# Editing an antibody Fv against a Planctomycetota amino-acid acetyltransferase

Target, an amino-acid acetyltransferase from Planctomycetota, possibly a single domain (residues unprefixed): MPAGIQIRQATPSDAATIHALMRPYVMQRLLLARTEAEVIELTRHGFVAFLMDGEREGRLVGFSAVEIYSPKLAELQCLAVHHEYQGTGVGRALVRQCVERAKNLNVMEVMAISSSEKFLQGCGFEFSLPDQKKALFCQLRPRPKE

Starting Fv (heavy chain H: and light chain L:, each numbered sequentially): VH: EVQLVESGGGLIQPGGSLRLSCAASGFTFKNYAMSWVRQAPGKGLEWVSVIYIGGSTYYADSVKGRFTISRDNSKNTLYLQMSSLRAEDTAVYYCARNVLGALDYWGQGTMVTVSS VL: DIQMTQSPFTLSASVGDRVTITCRASQSIDNYLNWYQQKPGKAPKLLIYAASKLESGVPSRFSGSESGTDFTLTISSLQPEDFATYYCQQSFSPLLTFGQGTKVEIK

In silico complex, binder last:
Amino acid sequence: MPAGIQIRQATPSDAATIHALMRPYVMQRLLLARTEAEVIELTRHGFVAFLMDGEREGRLVGFSAVEIYSPKLAELQCLAVHHEYQGTGVGRALVRQCVERAKNLNVMEVMAISSSEKFLQGCGFEFSLPDQKKALFCQLRPRPKE
Amino acid sequence: EVQLVESGGGLIQPGGSLRLSCAASGFTFKNYAMSWVRQAPGKGLEWVSVIYIGGSTYYADSVKGRFTISRDNSKNTLYLQMSSLRAEDTAVYYCARNVLGALDYWGQGTMVTVSS
Amino acid sequence: DIQMTQSPFTLSASVGDRVTITCRASQSIDNYLNWYQQKPGKAPKLLIYAASKLESGVPSRFSGSESGTDFTLTISSLQPEDFATYYCQQSFSPLLTFGQGTKVEIK
Repeated sequence: MPAGIQIRQATPSDAATIHALMRPYVMQRLLLARTEAEVIELTRHGFVAFLMDGEREGRLVGFSAVEIYSPKLAELQCLAVHHEYQGTGVGRALVRQCVERAKNLNVMEVMAISSSEKFLQGCGFEFSLPDQKKALFCQLRPRPKE
Repeated sequence: EVQLVESGGGLIQPGGSLRLSCAASGFTFKNYAMSWVRQAPGKGLEWVSVIYIGGSTYYADSVKGRFTISRDNSKNTLYLQMSSLRAEDTAVYYCARNVLGALDYWGQGTMVTVSS
Repeated sequence: DIQMTQSPFTLSASVGDRVTITCRASQSIDNYLNWYQQKPGKAPKLLIYAASKLESGVPSRFSGSESGTDFTLTISSLQPEDFATYYCQQSFSPLLTFGQGTKVEIK
């Protein structure tokens, strides 16, 4: 991760900027669309990466959240990094913070649903083994046509 | 103090090649995205290319396939390799430093003239 | 590509006038909009980033605002040194684009 980038817990005042960071990913269908109000709720369980401006906090460059469902399971959500800082380790650092939060809350597992499998495997995620539990989905609505 | 100094401009015939350099000092070069921007005589600014910190590169359609941006972080130097040059490539070429896409420092530019 | 349409192309004004320059993006760019000043024979200078944030050392008579895809640069009281060409530029896309420029001339 580049020098001069730091991570802190997100706050509701970050929501507009986080929403903007997510928008290119939503346009590429890599993240689900969310309202700003929904993003405000995500900040309760999320982290932002920011540039230092001298000794003070500068502009945000990344966000990720971790939803705690139960002591058994959390889910990594909404990883977004500004395109200038993609491929620099910012995303990995945000994921690490989210996993550490879940670990500190004694959650047994963190899951992810993502098309970025290799990146997440590099962050310590893995597919279930052949004789382990699987995630299964029941389609309730027809898949949108392209 | 942040300084960006372009070099390598000059007169070249159409179809020729030229390599521009931009020497950077006064900041940690590897931590910043860098852009080339050009300005034809009497015309507006035209963004040409960017190289992002992670190594990805992007080009304006007008130069795609003919120009290649690169950098050498050990030498604090940005490059623009130009080939298949055309008269419409005649411009002053600036290098500039990116911070979330804002170009906060610019060099003084180097002139490229493409003429028979 | 995101197109930036800037208006007017030329503006005549007197010292002390309030000057307004407009830039429209072809799609939503959030606040990823920057403004530059360029004087003849010189490199451009960043004035405003993130649509409304003043760059260090820029006089407070400059301000930026946004409404949807419309962005405005305002000079509250034009000074002699402000006669220059002004450009907007979007940075929402990895592909950056400039407006055509607005030349501010003495009346």

All structures and outcomes here are computed predictions about the interface, not measurements.

1. The variant L:P94L replaces a CDR-L3 proline resting against the target's H83. Predicted affinity falls sharply, and the starting Fv remains the working design. No reliable pose emerges; proline's rigid ring may help hold the loop in shape.

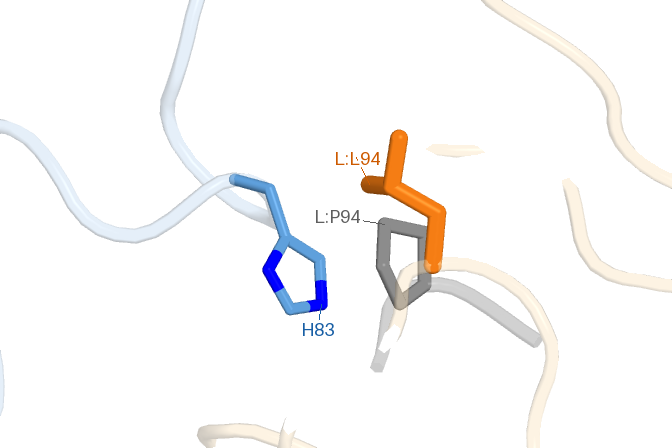
L:P94L beside target H83, with the old side chain gray, the new one orange and target residues blue. In every panel, a dashed line is a polar contact in that particular model; the discussion ignores those that don't recur across predictions.

2. In H:I53L/L:S91D/L:F92H, the isoleucine being replaced packs against Y85 and T88, the serine grazes H82 and H83, and the phenylalanine covers R23, P24 and M27. The variant is far inferior by the score. It cannot be placed with confidence, and no single edit can be blamed.

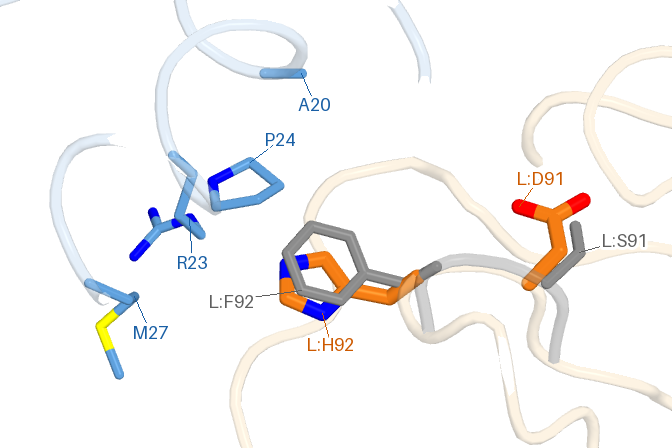
L:F92H and L:S91D with target A20, R23, P24 and M27.

3. L:A50V enlarges a CDR-L2 residue that only brushes R59. The modelled interaction gets much weaker, with no dependable pose. A branched side chain may not fit here, though so faint a contact explains little.

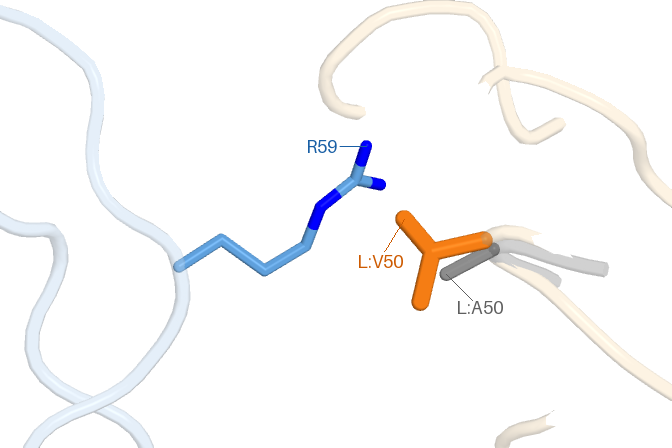
L:A50V with target R59.

4. L:I29S/L:Y32F alters CDR-L1, where the isoleucine skims R23 and the tyrosine lies against H82. This variant is much less likely to bind, by the model. Its placement is uncertain, and either lost support within the loop or the missing tyrosine hydroxyl could be responsible.

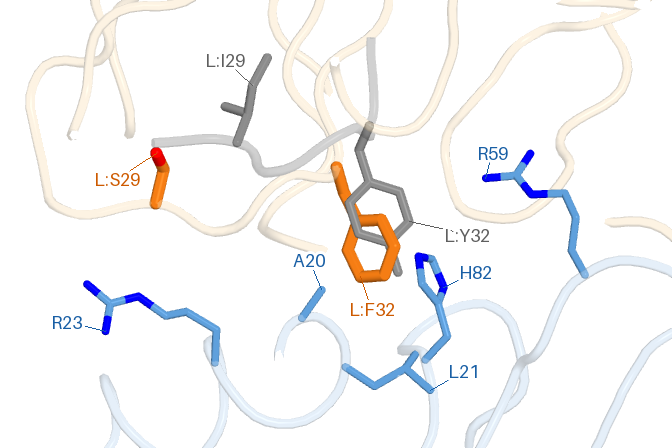
L:Y32F and L:I29S with target A20, L21, R23, R59 and H82.

5. H:Y52L/H:L100G/L:S93K removes a tyrosine that hydrogen-bonds to H83 and packs against E84, along with a serine at the edge of H83. It also removes a CDR-H3 leucine nestled among L51, R59, V61, H82 and Y85. The combination is predicted to weaken binding greatly. No convincing pose remains, plausibly because so much packing surface disappears at once.

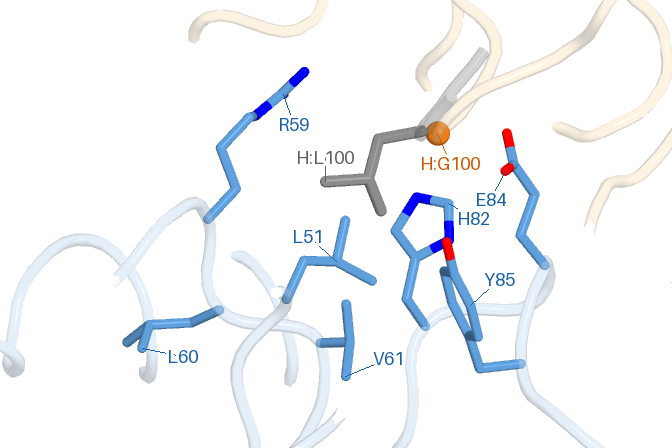
H:L100G laid onto the earlier design's pose, with target L51, R59, V61, H82, E84 and Y85.

6. H:N31Y/L:D30S changes a CDR-H1 asparagine that scarcely reaches P2 and A3, and a CDR-L1 aspartate that touches A20 and forms a salt bridge with R23. Predicted affinity rises, and this becomes the working design. H:Y31 spreads over P2, A3 and G4 and makes a backbone hydrogen bond to Y85, while L:S30 stays against R23. H:Y32 now engages L51 and M52, and H:N98 bonds to E84, although H:L100 leaves L51 and V61. The broader heavy-chain contact probably outweighs the lost salt bridge, but neither edit is tested alone.

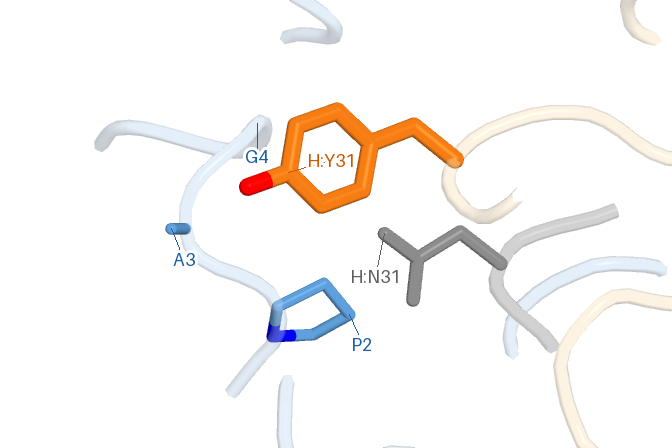
H:N31Y with target P2, A3 and G4.

7. L:Y32F/L:P94Y replaces the proline beside H83 and a tyrosine that now hydrogen-bonds to the A20 backbone while contacting A20 and H82. The modelled interaction gets far weaker. L:F32 packs against A20, P24 and H82 but cannot make that bond, L:Y94 still meets H83, and H:Y32 loses L51 and M52. Both the hydroxyl and the proline may matter, consistent with variants 1 and 4.

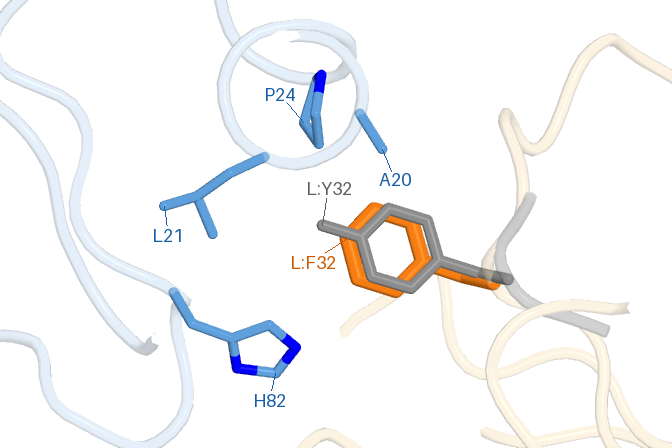
L:Y32F with target A20, L21, P24 and H82.

8. H:V99S/H:L100F/L:F92I exchanges a valine that packs against R59 and bonds to it through the backbone, the leucine among R59, H82 and Y85, and the phenylalanine over P24 and M27. The result is inferior by the score. H:F100 additionally reaches L51, R56 and V61, and L:I92 keeps its predecessor's partners. However, H:S99 lets go of R59, and H:Y31 loses G4 and Y85. Wider contact at one position seems not to repay losses around it.

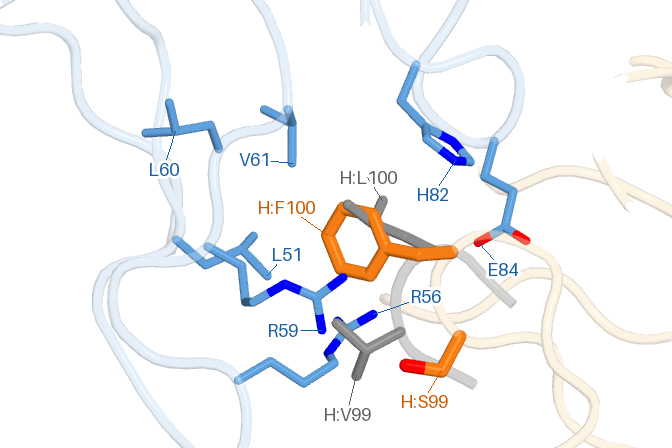
H:L100F and H:V99S with target L51, R56, R59, V61, H82 and E84.

9. L:Y32D puts a carboxylate in place of the ring that contacts A20 and H82. Predicted affinity falls steeply, and no pose is trustworthy. Aspartate is probably too short to fill the space, and it cannot ordinarily donate a hydrogen bond to a backbone carbonyl.

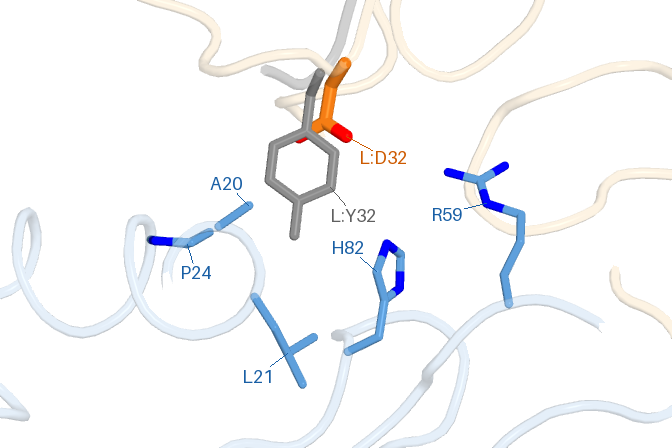
L:Y32D with target A20, L21, P24, R59 and H82.

10. H:N98R/H:V99L/H:A102D reworks CDR-H3, where the asparagine hydrogen-bonds to E84, the valine contacts R59 and the alanine barely reaches R59. These edits are predicted to strengthen binding and are carried forward. H:R98 forms a salt bridge with E84, H:D102 forms one with R59, and H:L99 packs against R59 and Y85. Matching the target's charges is a likely reason, though the edits share the credit. The gain comes despite H:Y32 losing its bond to M52 and L:Y32 leaving H82.

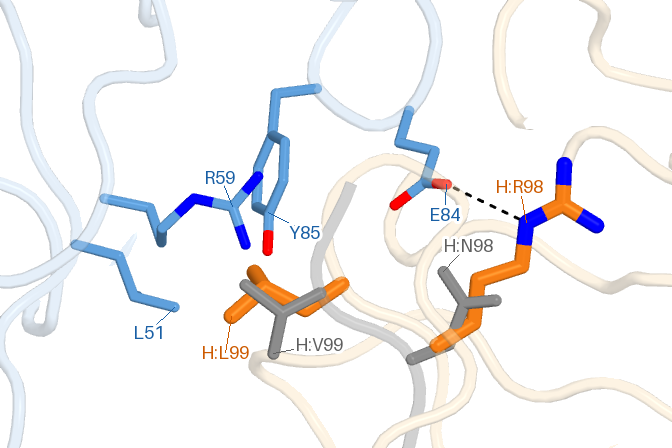
H:V99L and H:N98R with target L51, R59, E84 and Y85.

11. H:K30S shortens a CDR-H1 lysine that has no lasting contact with the target. The modelled interaction gets stronger, so the edit joins the working design. Serine makes no steady contact either, but H:T28 gains a hydrogen bond to D53, and H:Y31 trades P2 for L51 and D53. The effect appears indirect, perhaps letting the loop settle against the target.

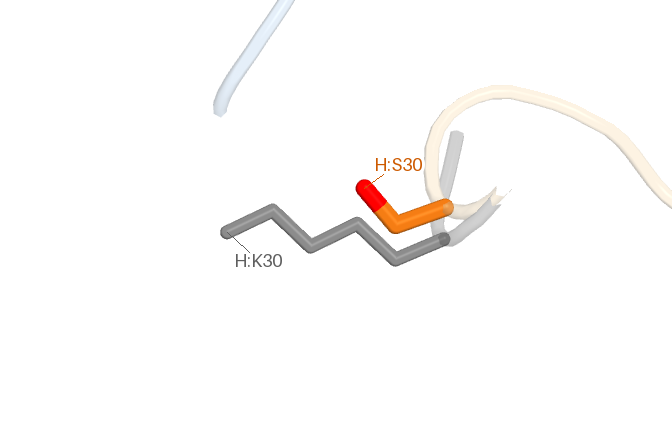
H:K30S, with no target residue near enough to draw.

12. H:L100N swaps the leucine against R59, H82 and Y85 for a polar residue of similar size. By the model, the variant is far less likely to bind, and its pose is unresolved. Burying an amide among these rings and the arginine's hydrocarbon stem is probably costly.

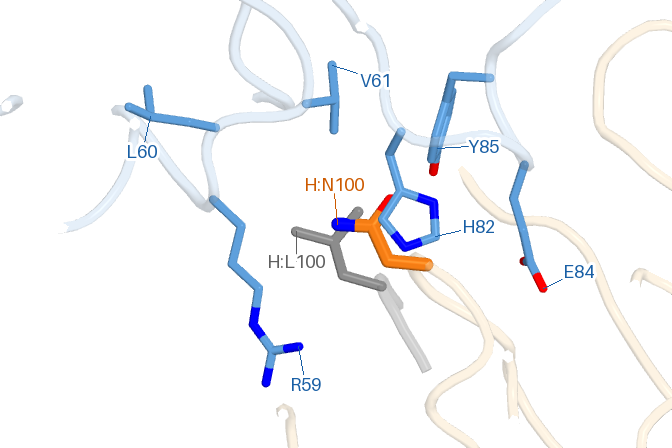
H:L100N with target R59, V61, H82, E84 and Y85.

13. H:L100Y replaces the same leucine with a larger, aromatic residue. Predicted affinity falls markedly. The tyrosine hydrogen-bonds to the R59 backbone and reaches L60 and V61, but it leaves Y85 and the pose shifts. H:T28 loses D53, H:Y31 loses L51 and H:L99 loses R59. The ring seems too bulky to fit without displacing its neighbours.

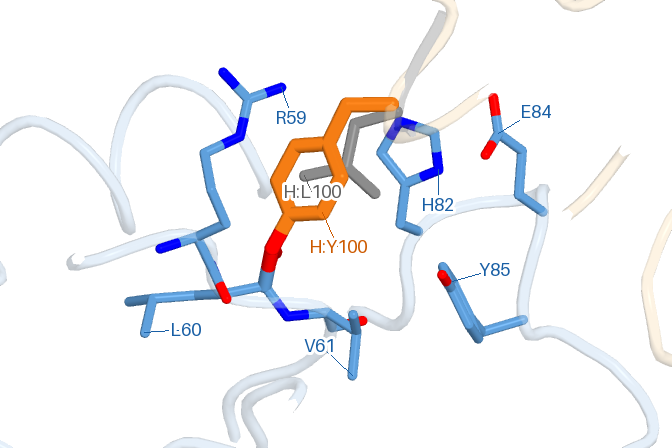
H:L100Y with target R59, L60, V61, H82, E84 and Y85.

14. H:Y31F/H:L99V/H:D102N trims the tyrosine spanning A3, G4, L51 and D53, shortens the leucine touching L51, R59 and Y85, and neutralises the aspartate paired with R59. The variant is greatly inferior by the score. H:F31 retains only A3 and G4, H:V99 only R59, and H:N102 hardly meets R59. The hydrogen bonds from H:T28 and H:Y32 to D53 also vanish. These individually conservative edits appear to loosen both heavy-chain loops.

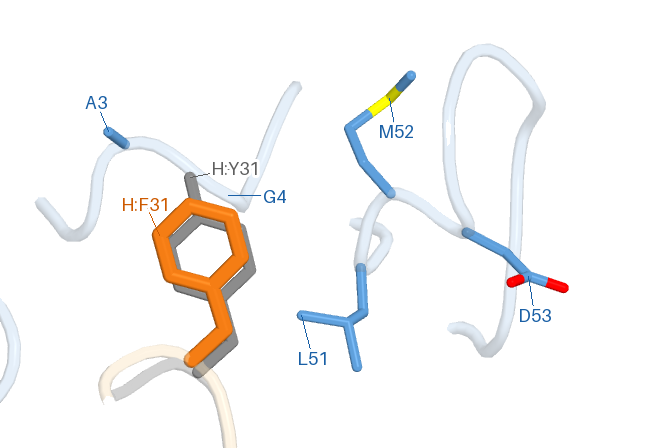
H:Y31F with target A3, G4, L51, M52 and D53.

15. H:L99I moves the branch point of the side chain lying against L51, R59 and Y85. Predicted affinity is essentially unchanged, and the working design keeps leucine. Isoleucine holds R59 and Y85 but not L51, suggesting that this position's contact with L51 is dispensable.

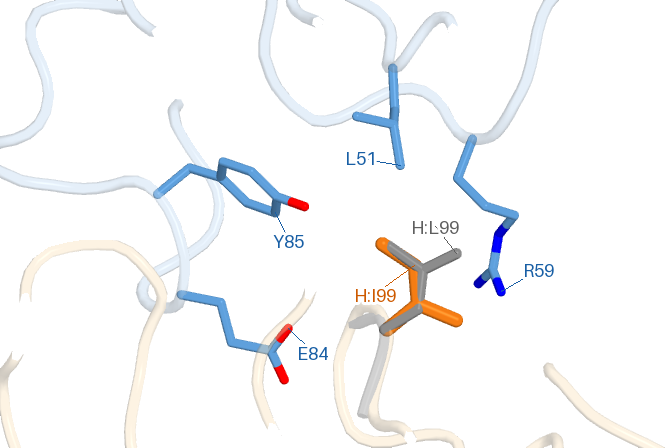
H:L99I with target L51, R59, E84 and Y85.

16. H:A33F/H:L100F introduces rings at an alanine that grazes E84 and at the leucine beside R59, H82 and Y85. The pair is predicted to weaken binding substantially. H:F33 packs against E84 and Y85, H:F100 extends to L60 and V61, and salt bridges to R56 appear. Yet the backbone bonds from position H:100 to E84 and from H:Y31 to Y85 are lost, as is the H:T28 bond to D53. Crowding is a plausible cause, as in variant 13.

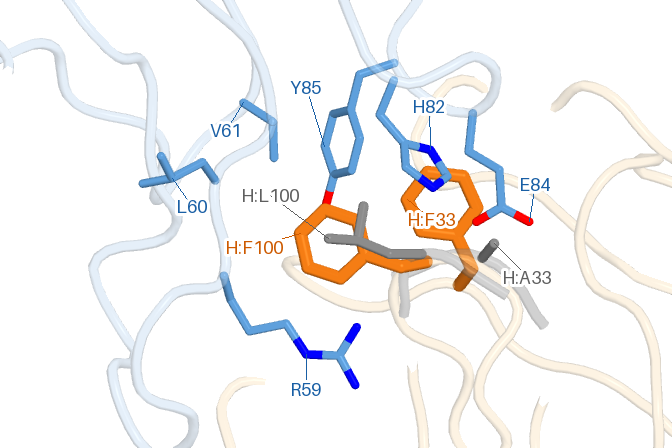
H:L100F and H:A33F with target R59, L60, V61, H82, E84 and Y85.

17. H:Y31K/H:I53M/L:Y49L replaces the tyrosine spanning A3, G4, L51 and D53, the isoleucine on Y85 and T88, and a framework tyrosine against R59. The modelled interaction gets much weaker. H:K31 touches only A3, H:M53 moves to E84 and Y85, and L:L49 merely brushes R56 and R59. H:T28 and H:Y32 lose their bonds to D53, while H:D104 pairs with R56 but approaches the like-charged E55. Lost aromatic packing may contribute, although the edits cannot be separated.

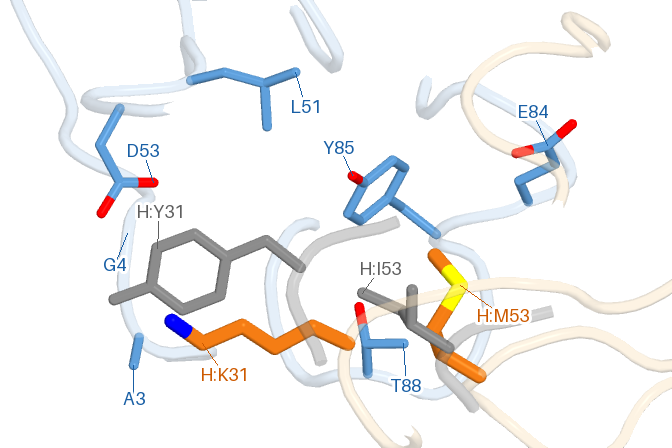
H:Y31K and H:I53M with target A3, G4, L51, D53, E84, Y85 and T88.

The best design overall is variant 11, which carries H:K30S/H:N31Y/H:N98R/H:V99L/H:A102D/L:D30S. It is far superior to the starting Fv by the score, and its interface is predicted with confidence.

Final sequence: VH: EVQLVESGGGLIQPGGSLRLSCAASGFTFSYYAMSWVRQAPGKGLEWVSVIYIGGSTYYADSVKGRFTISRDNSKNTLYLQMSSLRAEDTAVYYCARRLLGDLDYWGQGTMVTVSS VL: DIQMTQSPFTLSASVGDRVTITCRASQSISNYLNWYQQKPGKAPKLLIYAASKLESGVPSRFSGSESGTDFTLTISSLQPEDFATYYCQQSFSPLLTFGQGTKVEIK

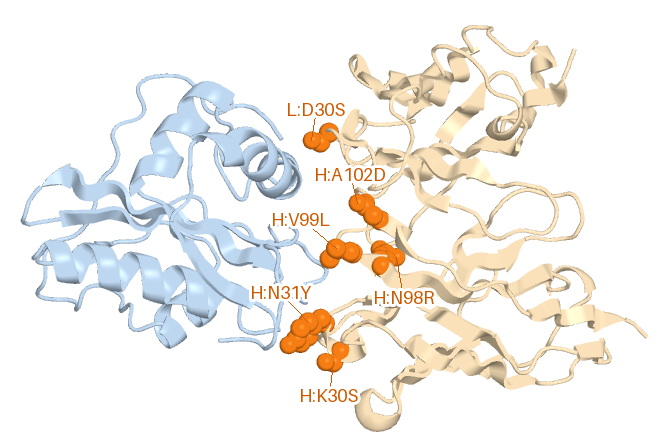
The final complex, with the target pale blue, the binder pale orange and side chains that differ from the start as orange spheres.

Against this target, the predictions favor a CDR-H3 that pairs opposite charges around an aliphatic centre: H:R98 against E84, H:D102 against R59, leucine or isoleucine at H:99, and leucine at H:100. The backbones of H:L100 and H:G101 also bond to E84. In CDR-H1 they favor serine over lysine at H:30, with H:T28, H:Y31 and H:Y32 gathered around D53 and the tyrosines covering L51.

The modelled interface also rests on H:Y52 and L:P94 at H83, H:I53 at Y85 and T88, L:Y49 at R59, L:F92 over P24 and M27, and L:Y32 bonded to the A20 backbone. The clearest things to avoid, each tested alone, are asparagine or tyrosine at H:100, aspartate at L:32, valine at L:50 and leucine at L:94. More generally, the predictions disfavor added bulk that gains local contacts while pulling CDR-H1 away from the target.